# A minibinder against the lectin domain of mouse polypeptide N-acetylgalactosaminyltransferase 5

The starting design is a helical minibinder of 71 residues that lays its first and third helices against the ricin B-type lectin domain of mouse polypeptide N-acetylgalactosaminyltransferase 5. All structures and binding changes described here are computed predictions, not experimental observations.

Target sequence: KAPVVRASGVLINMALGKCVSIENITVTLEDCDGSSQLQQFNYTWVRLIKHGEWCVAPIPEKGSLTLYHCDNRNNRLKWLHKSASAFHPELVDHIVFENYQQLLCMEGNFSQKTLKLAACNPMELQQKWKFE

Starting design: SEEERRFELRLDARNEVYQLFEELYQEGASEAEMLRAGKELFRRFRGKGLDPEFEAEIWAEFEELIEEANQ

The two are predicted to dock like this:
């Protein structure tokens, strides 16, 4: 029987060991706390990164992230993660937004406790994430 | 532009594949039922001009979803 969501839990930056946390209408990086509801996310079968009714969304023109109301049909809320497809096999641990003519990836920024959206780089360890 | 339209069609096709998978799997569909539904969905996208190379790649992705869910 299929699990309800594809992955869930805290979203950990593999290089930094920090976790994504809700802060007002956006997300930040904080010390991981698996008991914190602010750090619980679902990666759904329709590729949303979801916390309640809110979804992590890209702002490509700013290289940043926001929270937006979830919508299963909104292409701008879709993230590829752990996809073994031929399209992006080198980015399997990355969280990828397919922008027109550009692949953008979530990247952690330790010094500012922020996440940004940057050009995907398979060699960039701060672009690698996992759910736990 | 036509290239932008093809890009959006590809995004829509992938979304429909994942939505189909999610709906059928939550309903307990068999692998055979999923594959049959997938073939019908792709017939509709071929009618809209989806390129065969992209179709083959998202079909492979659909099969990997089915395989992942059976682990």
């Amino acid at each position: 029987k299929a699990p309800v969501v594809r992955a869930s839990g805290v979203l950990i930056n593999m290089a930094l060991g920090k976790c994504v946390s809700i802060e007002n209408i956006t997300v930040t990086l904080e010390d991981c706390d698996g008991s914190s509801q602010l750090q619980q996310f679902n990666y759904t079968w329709v590729r949303l990164i979801k916390h309640g009714e809110w979804c992590v969304a890209p702002i490509p023109e700013k290289g940043s992230l926001t929270l937006y109301h979830c919508d299963n049909r909104n292409n701008r809320l879709k993230w590829l993660h752990k996809s073994a497809s031929a399209f992006h096999p080198e980015l399997v641990d990355h969280i990828v937004f397919e922008n027109y003519q550009q692949l953008l990836c979530m990247e952690g920024n330790f010094s500012q406790k922020t996440l940004k959206l940057a050009a995907c780089n398979p060699m960039e360890l701060q672009q690698k994430w996992k759910f736990e | 532009s036509e290239e932008e339209r093809r890009f959006e069609l590809r995004l829509d096709a992938r979304n429909e594949v994942y939505q189909l998978f999610e709906e059928l799997y939550q309903e307990g569909a068999s692998e055979a039922e999923m594959l049959r539904a997938g073939k019908e969905l792709f017939r509709r996208f071929r009618g809209k001009g989806l390129d065969p190379e992209f179709e083959a790649e998202i079909w492979a992705e659909f099969e990997e979803l089915i395989e992942e869910a059976n682990q």

Helix 1 runs from the target's Tyr100, past its Asn75 and Arg47, to its Trp45 and N-terminal loop. Along the way, binder Arg14 forms a salt bridge with target Glu98. Helix 3 covers the target loop bearing Phe87, and binder Glu68 pairs with target Arg6. Each step makes one or more swaps in the running best, initially this design.

## Along the two contact helices

Step 1. What does E8S+L11Y+Q19F+E64I do to the starting design?

Prediction: The variant ranks lower. Binder Tyr11 hydrogen-bonds to the backbone of target Asn75 but gives up leucine's contact with target Glu98, and binder Asp12 loses its own bond to that asparagine. The new Phe19 and Ile64 add packing, while Ser8 makes no lasting contact. Disruption around target Asn75 may outweigh the gains, though no swap is tested alone.

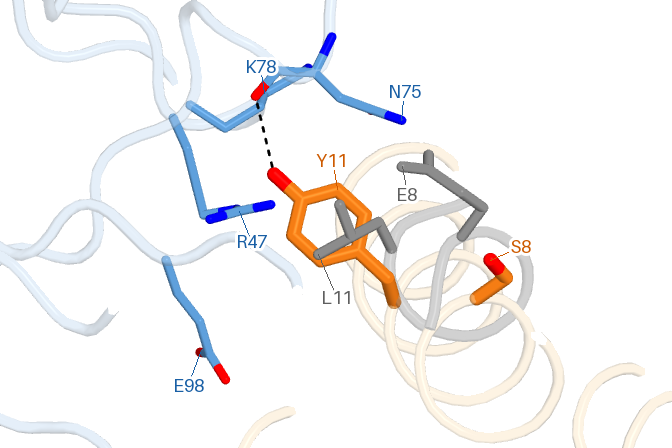
L11Y and E8S, with old side chains in gray, new ones in orange, and target Arg47, Asn75, Lys78 and Glu98 in blue. In every panel, a dashed line is a polar contact in that particular model; only those that persist from model to model count as bonds in the text.

Step 2. How does D12N+E22S fare?

Prediction: It is expected to be a stronger binder and becomes the running best. Binder Asn12 keeps the hydrogen bond to target Asn75. The small Ser22 only grazes target Trp45 and Val46, where glutamate packed, and binder Gln26 now reaches target Val4. Removing a charge from this nonpolar patch may help, but either swap could be responsible.

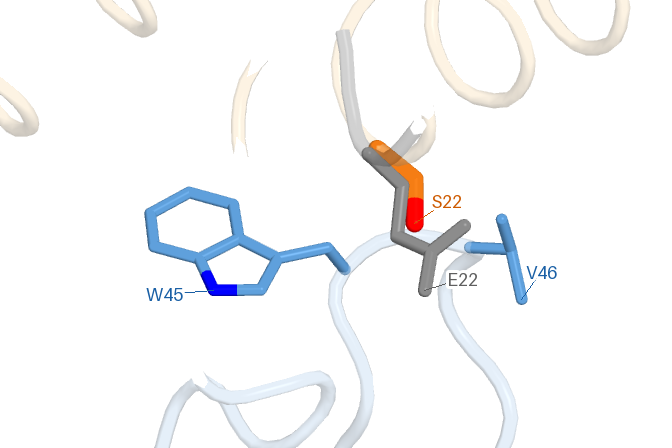
E22S beside target Trp45 and Val46.

Step 3. What follows from Y18I+E68W?

Prediction: Predicted affinity decreases sharply. Binder position 18 moves from target Arg47 to Val46, and Trp68 rests on target Val4, abandoning glutamate's salt bridge with target Arg6. The whole binder shifts, and its Arg14 and Asn15 lose contacts with target Arg47. The original pair may help hold the helices in register.

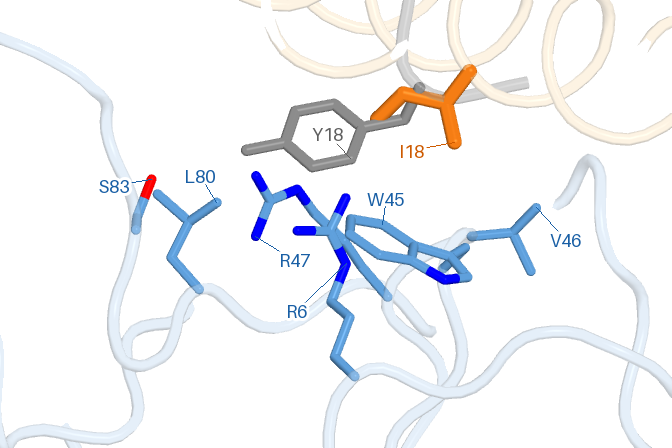
Y18I with target Trp45, Val46 and Arg47.

Step 4. Where does E4V+F21Y+Q26D+E68V rank?

Prediction: It ranks far lower. Binder Val4 and Tyr21 keep their predecessors' partners, target Tyr100 and Trp45. However, binder Asp26 lets go of target Val4, and Val68 touches target Trp45 without pairing with target Arg6. These losses are plausible causes, although the four swaps cannot be separated.

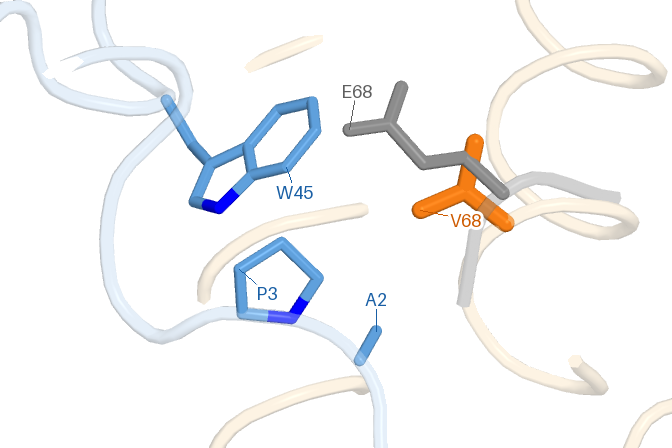
E68V, with the old binder laid onto the new pose, and target Ala2, Pro3 and Trp45.

Step 5. What is the effect of Q19I alone?

Prediction: A weaker binder is expected. Glutamine only brushes target Val46 and Asn72, whereas isoleucine lies against target Arg73, which also gains a salt bridge with binder Glu16. Meanwhile, binder Asn15 switches its hydrogen bond from target Arg47 to Lys78. These contacts do not clearly explain the decline.

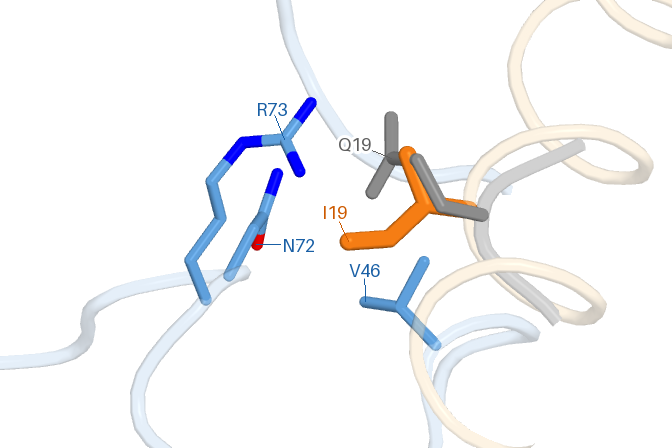
Q19I near target Val46, Asn72 and Arg73.

Step 6. How does E3A compare with the running best?

Prediction: It ranks about the same and is not kept. Both side chains merely skim target Tyr100, which suggests that the charge contributes little here.

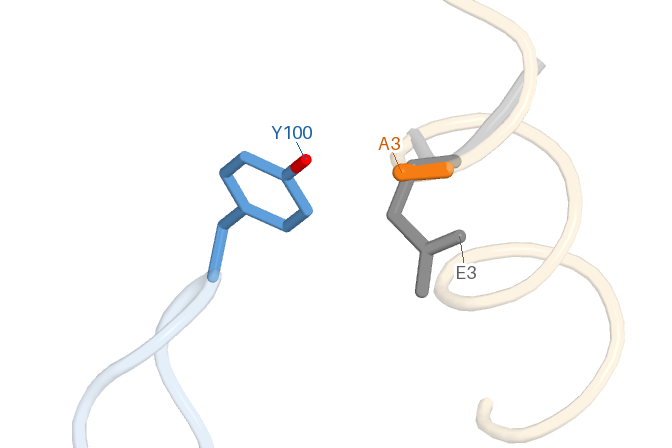
E3A beside target Tyr100.

## Around target Arg47, Glu98 and Phe87

Step 7. What happens with R14H?

Prediction: Predicted affinity decreases. Binder Arg14 bridges to target Glu98 but also sits near the like charge of target Arg47. Histidine keeps the packing against target Arg47, Leu80 and Phe87 and replaces the bridge with a hydrogen bond. It may retain the cost of bulk here with less attraction to offset it.

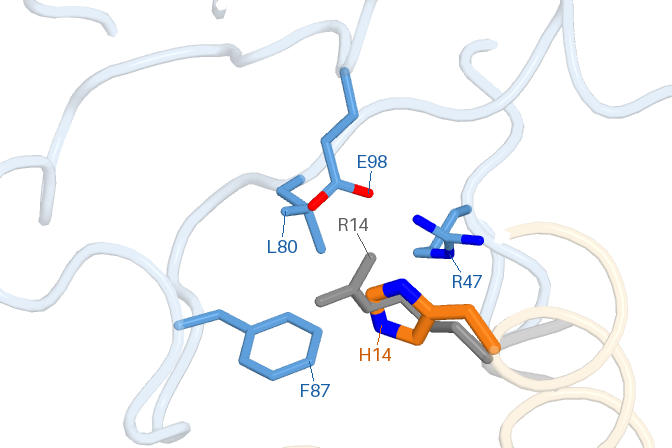
R14H among target Arg47, Leu80, Phe87 and Glu98.

Step 8. How does R14Y+Q26T fare?

Prediction: It is expected to be a much weaker binder. No reliable placement emerges, so the new contacts are unknown. Tyrosine cannot reproduce the salt bridge to target Glu98 and may crowd the site, while threonine may be too short to reach target Val4.

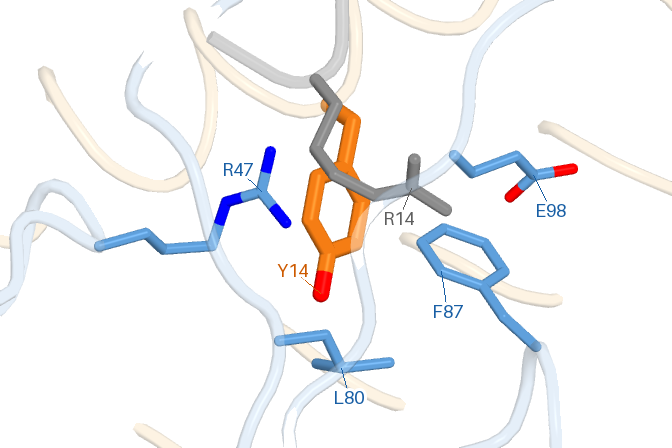
R14Y with target Arg47, Leu80, Phe87 and Glu98.

Step 9. What does R14V+F21P+E64F+L65P do?

Prediction: The design ranks far lower, and its position on the target is again uncertain. Prolines replace binder Phe21 and Leu65, both partners of target Trp45. Proline lacks the backbone hydrogen-bond donor that a helix needs, so damage to both contact helices is a likely cause. Little can be concluded about the other swaps.

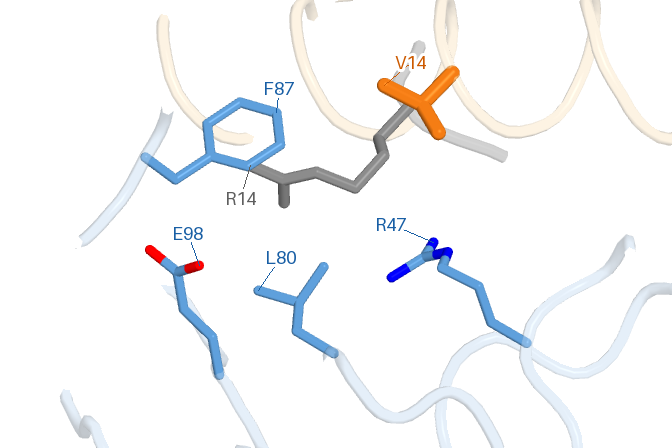
R14V with target Arg47, Leu80, Phe87 and Glu98.

Step 10. What comes of E4R+Q19I+F54Y+E57K?

Prediction: Predicted affinity increases, and all four swaps carry forward. Binder Arg4 stays on target Tyr100, and binder Tyr54 and Lys57 stay on target Phe87. Target Arg73 again meets binder Ile19 and Glu16. Since Q19I alone ranks lower, the gain probably depends on its companions, perhaps through the shift in charge as two glutamates become basic residues.

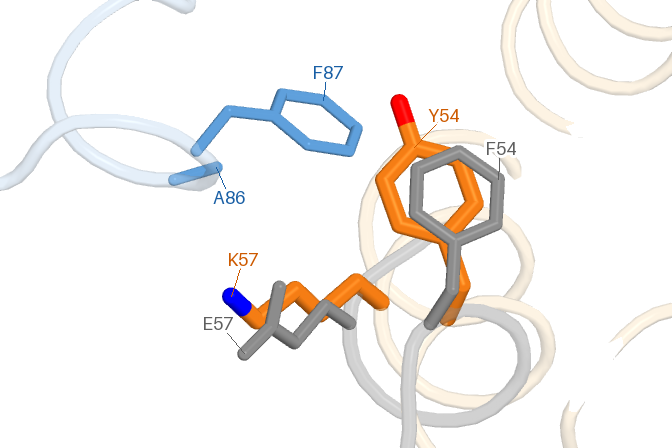
E57K and F54Y beside target Ala86 and Phe87.

## From target Trp45 and Arg6 to Arg47

Step 11. Where does F21I+F54E's counterpart in this design, F21I+Y54E, rank?

Prediction: It ranks about level, so the running best stands. Binder Ile21 and Glu54 largely withdraw from target Trp45 and Phe87, while binder Asn15 and Ile19 gain contacts with target Asn72. Either such gains compensate or the two rings contribute little.

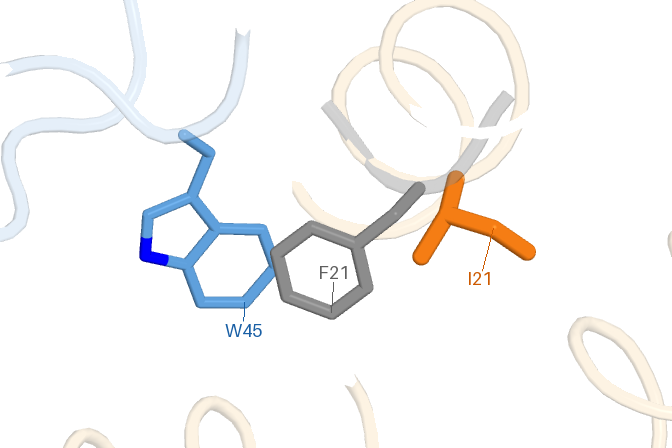
F21I next to target Trp45.

Step 12. What is the effect of E68K?

Prediction: The variant is expected to be a weaker binder. Glutamate pairs with target Arg6 and lies against target Trp45. Lysine loses both interactions and brings a positive charge near that arginine, so attraction probably turns into repulsion.

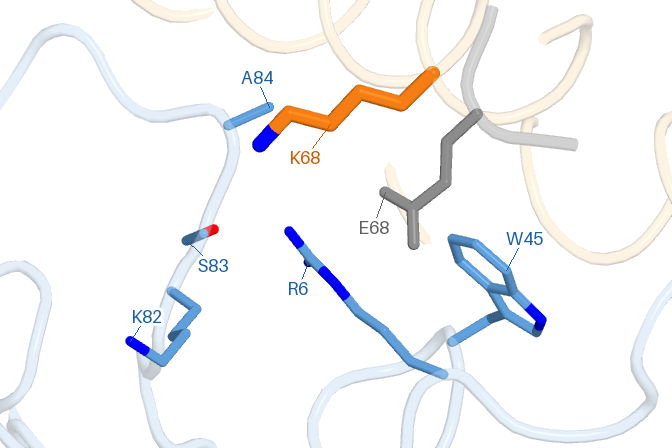
E68K near target Arg6, Trp45 and Lys82.

Step 13. What happens with R14A?

Prediction: It ranks higher and becomes the running best. Alanine gives up the salt bridge with target Glu98 and the packing against target Leu80 and Phe87, and it scarcely reaches target Arg47. Relief from both repulsion and crowding seems to outweigh those losses. That would fit the decline with histidine, which sheds the charge but remains bulky.

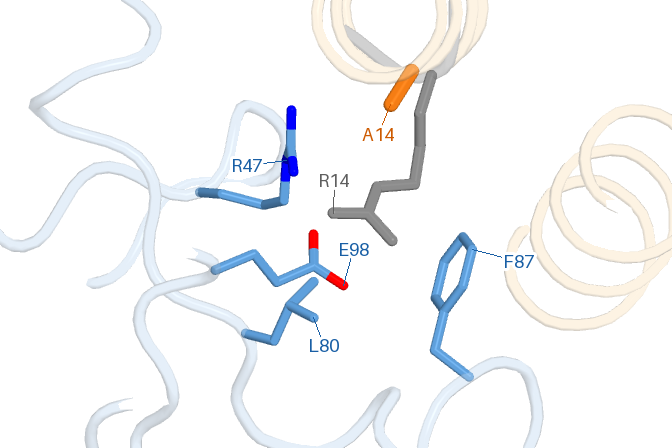
R14A among target Arg47, Leu80, Phe87 and Glu98.

Step 14. How does A60V fare?

Prediction: Predicted affinity is essentially unchanged, and the swap is dropped. Alanine has only a glancing contact with target Ala86 and valine has no steady partner, so the position appears peripheral.

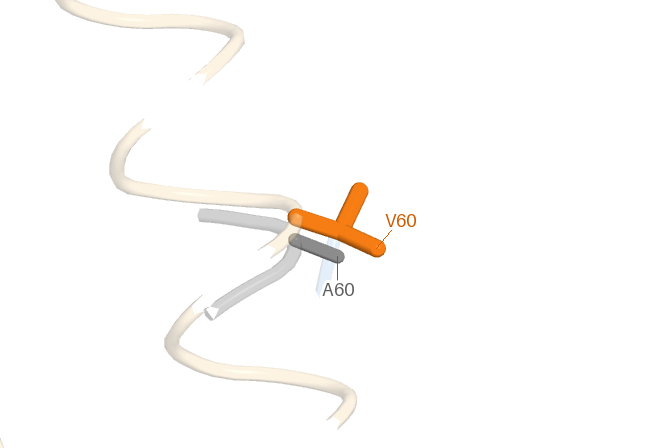
A60V, with no target residue close enough to be drawn.

## The target's N-terminal loop and the middle of the interface

Step 15. What does S22N+E68Y do?

Prediction: It is expected to bind about as well as the running best and is not kept. Binder Asn22 hydrogen-bonds to the backbone of target Val4 and packs against target Pro3 and Val46. Binder Tyr68 stays on target Trp45 but loses the bridge to target Arg6. A gain at one site may cancel a loss at the other.

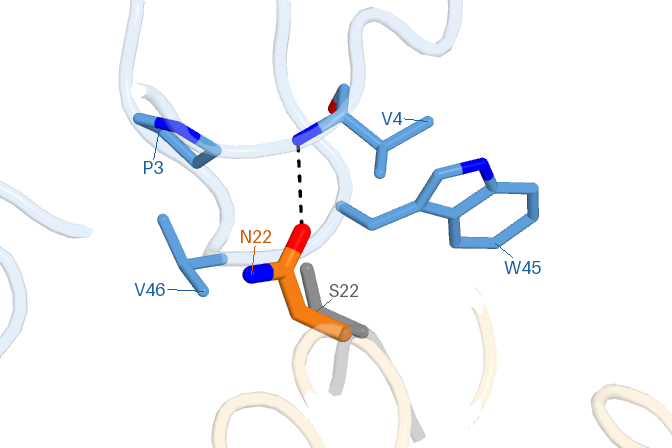
S22N with target Pro3, Val4, Trp45 and Val46.

Step 16. What follows from F21A+G38L?

Prediction: Predicted affinity increases, and both swaps are kept. Binder Ala21 still touches target Trp45. Binder Ile19 gains target Val46 and Asn72, and binder Ser22 bonds to the backbone of target Val4, although helix 3 loses some packing. The smaller side chain may let helix 1 settle closer. Binder Leu38 has no steady target contact, but replacing flexible glycine could stabilize helix 2, so the credit cannot be assigned.

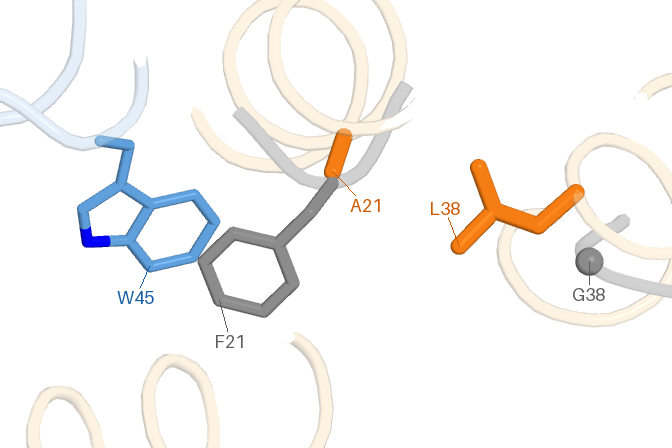
F21A and G38L with target Trp45.

Step 17. How does N15E+S22M compare?

Prediction: It ranks lower. Binder Glu15 rests against target Arg73 and Asn75 but loses asparagine's hydrogen bond to target Lys78. Binder Met22 spreads over target Val4, Trp45 and Val46 at the expense of serine's backbone bond. The added packing apparently does not repay the lost polar contacts.

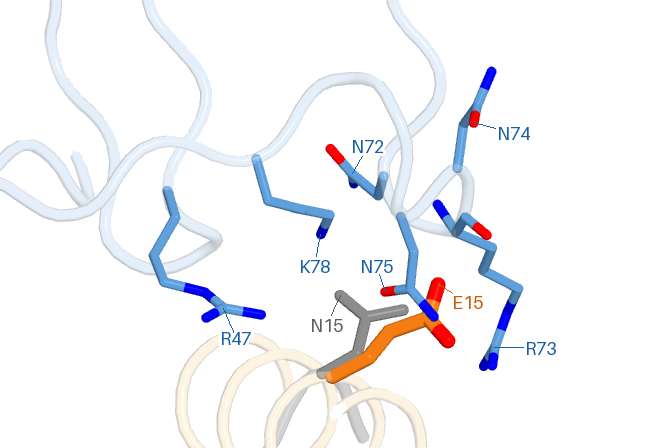
N15E near target Arg73, Asn75 and Lys78.

Step 18. What comes of A14L+I66K?

Prediction: A weaker binder is expected. Binder Leu14 reaches target Arg47 and Phe87, while binder Tyr18 loses its hold on that arginine. Binder Lys66 gives up isoleucine's contact with target Trp45. Renewed bulk at position 14, lost nonpolar packing at 66, or both could be responsible.

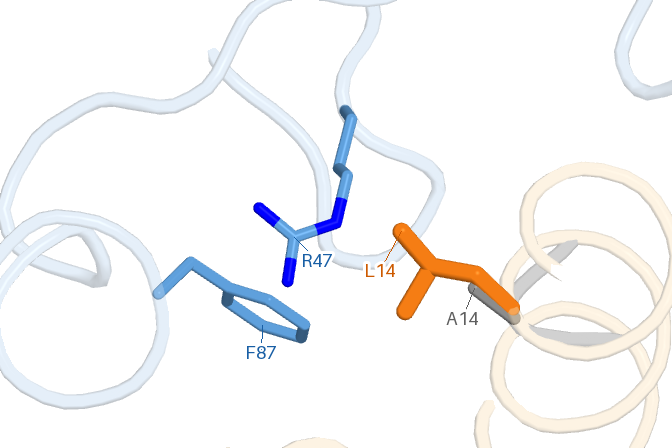
A14L beside target Arg47 and Phe87.

## What this target wants

The overall best is the design from step 16, which ranks far higher than the start and has a confidently predicted interface. It carries E4R+D12N+R14A+Q19I+F21A+E22S+G38L+F54Y+E57K.

Final design: SEERRRFELRLNAANEVYILASELYQEGASEAEMLRALKELFRRFRGKGLDPEYEAKIWAEFEELIEEANQ

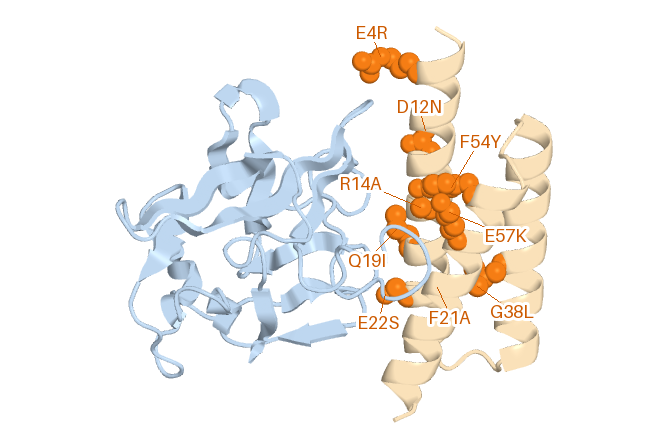
The final complex, with the target in pale blue, the binder in pale orange, and side chains that differ from the start as orange spheres.

On helix 1, the predictions favor packing interspersed with small, neutral hydrogen-bonding side chains. Binder Phe7 covers target Glu98 through Tyr100, binder Tyr18 lies on target Arg47, and binder Tyr25 and Gln26 meet the target's N-terminal loop. Between them, binder Asn12, Asn15 and Ser22 bond to target Asn75, Lys78 and the Val4 backbone, respectively. The clearest single preference is for alanine at binder position 14, opposite target Arg47. Position 21 needs no aromatic ring, at least alongside Leu38.

On helix 3, the favored design places Tyr54 and Lys57 against target Phe87, nonpolar Leu65 and Ile66 against target Trp45, and acidic Glu61, Glu64 and Glu68 around target Arg6.

The predictions disfavor positive charge beside target Arg6 or Arg47, bulk at binder position 14 and, most likely, proline in either contact helix. Extra contact is not enough in itself, since several variants gain packing while losing a hydrogen bond, and their predicted affinity decreases.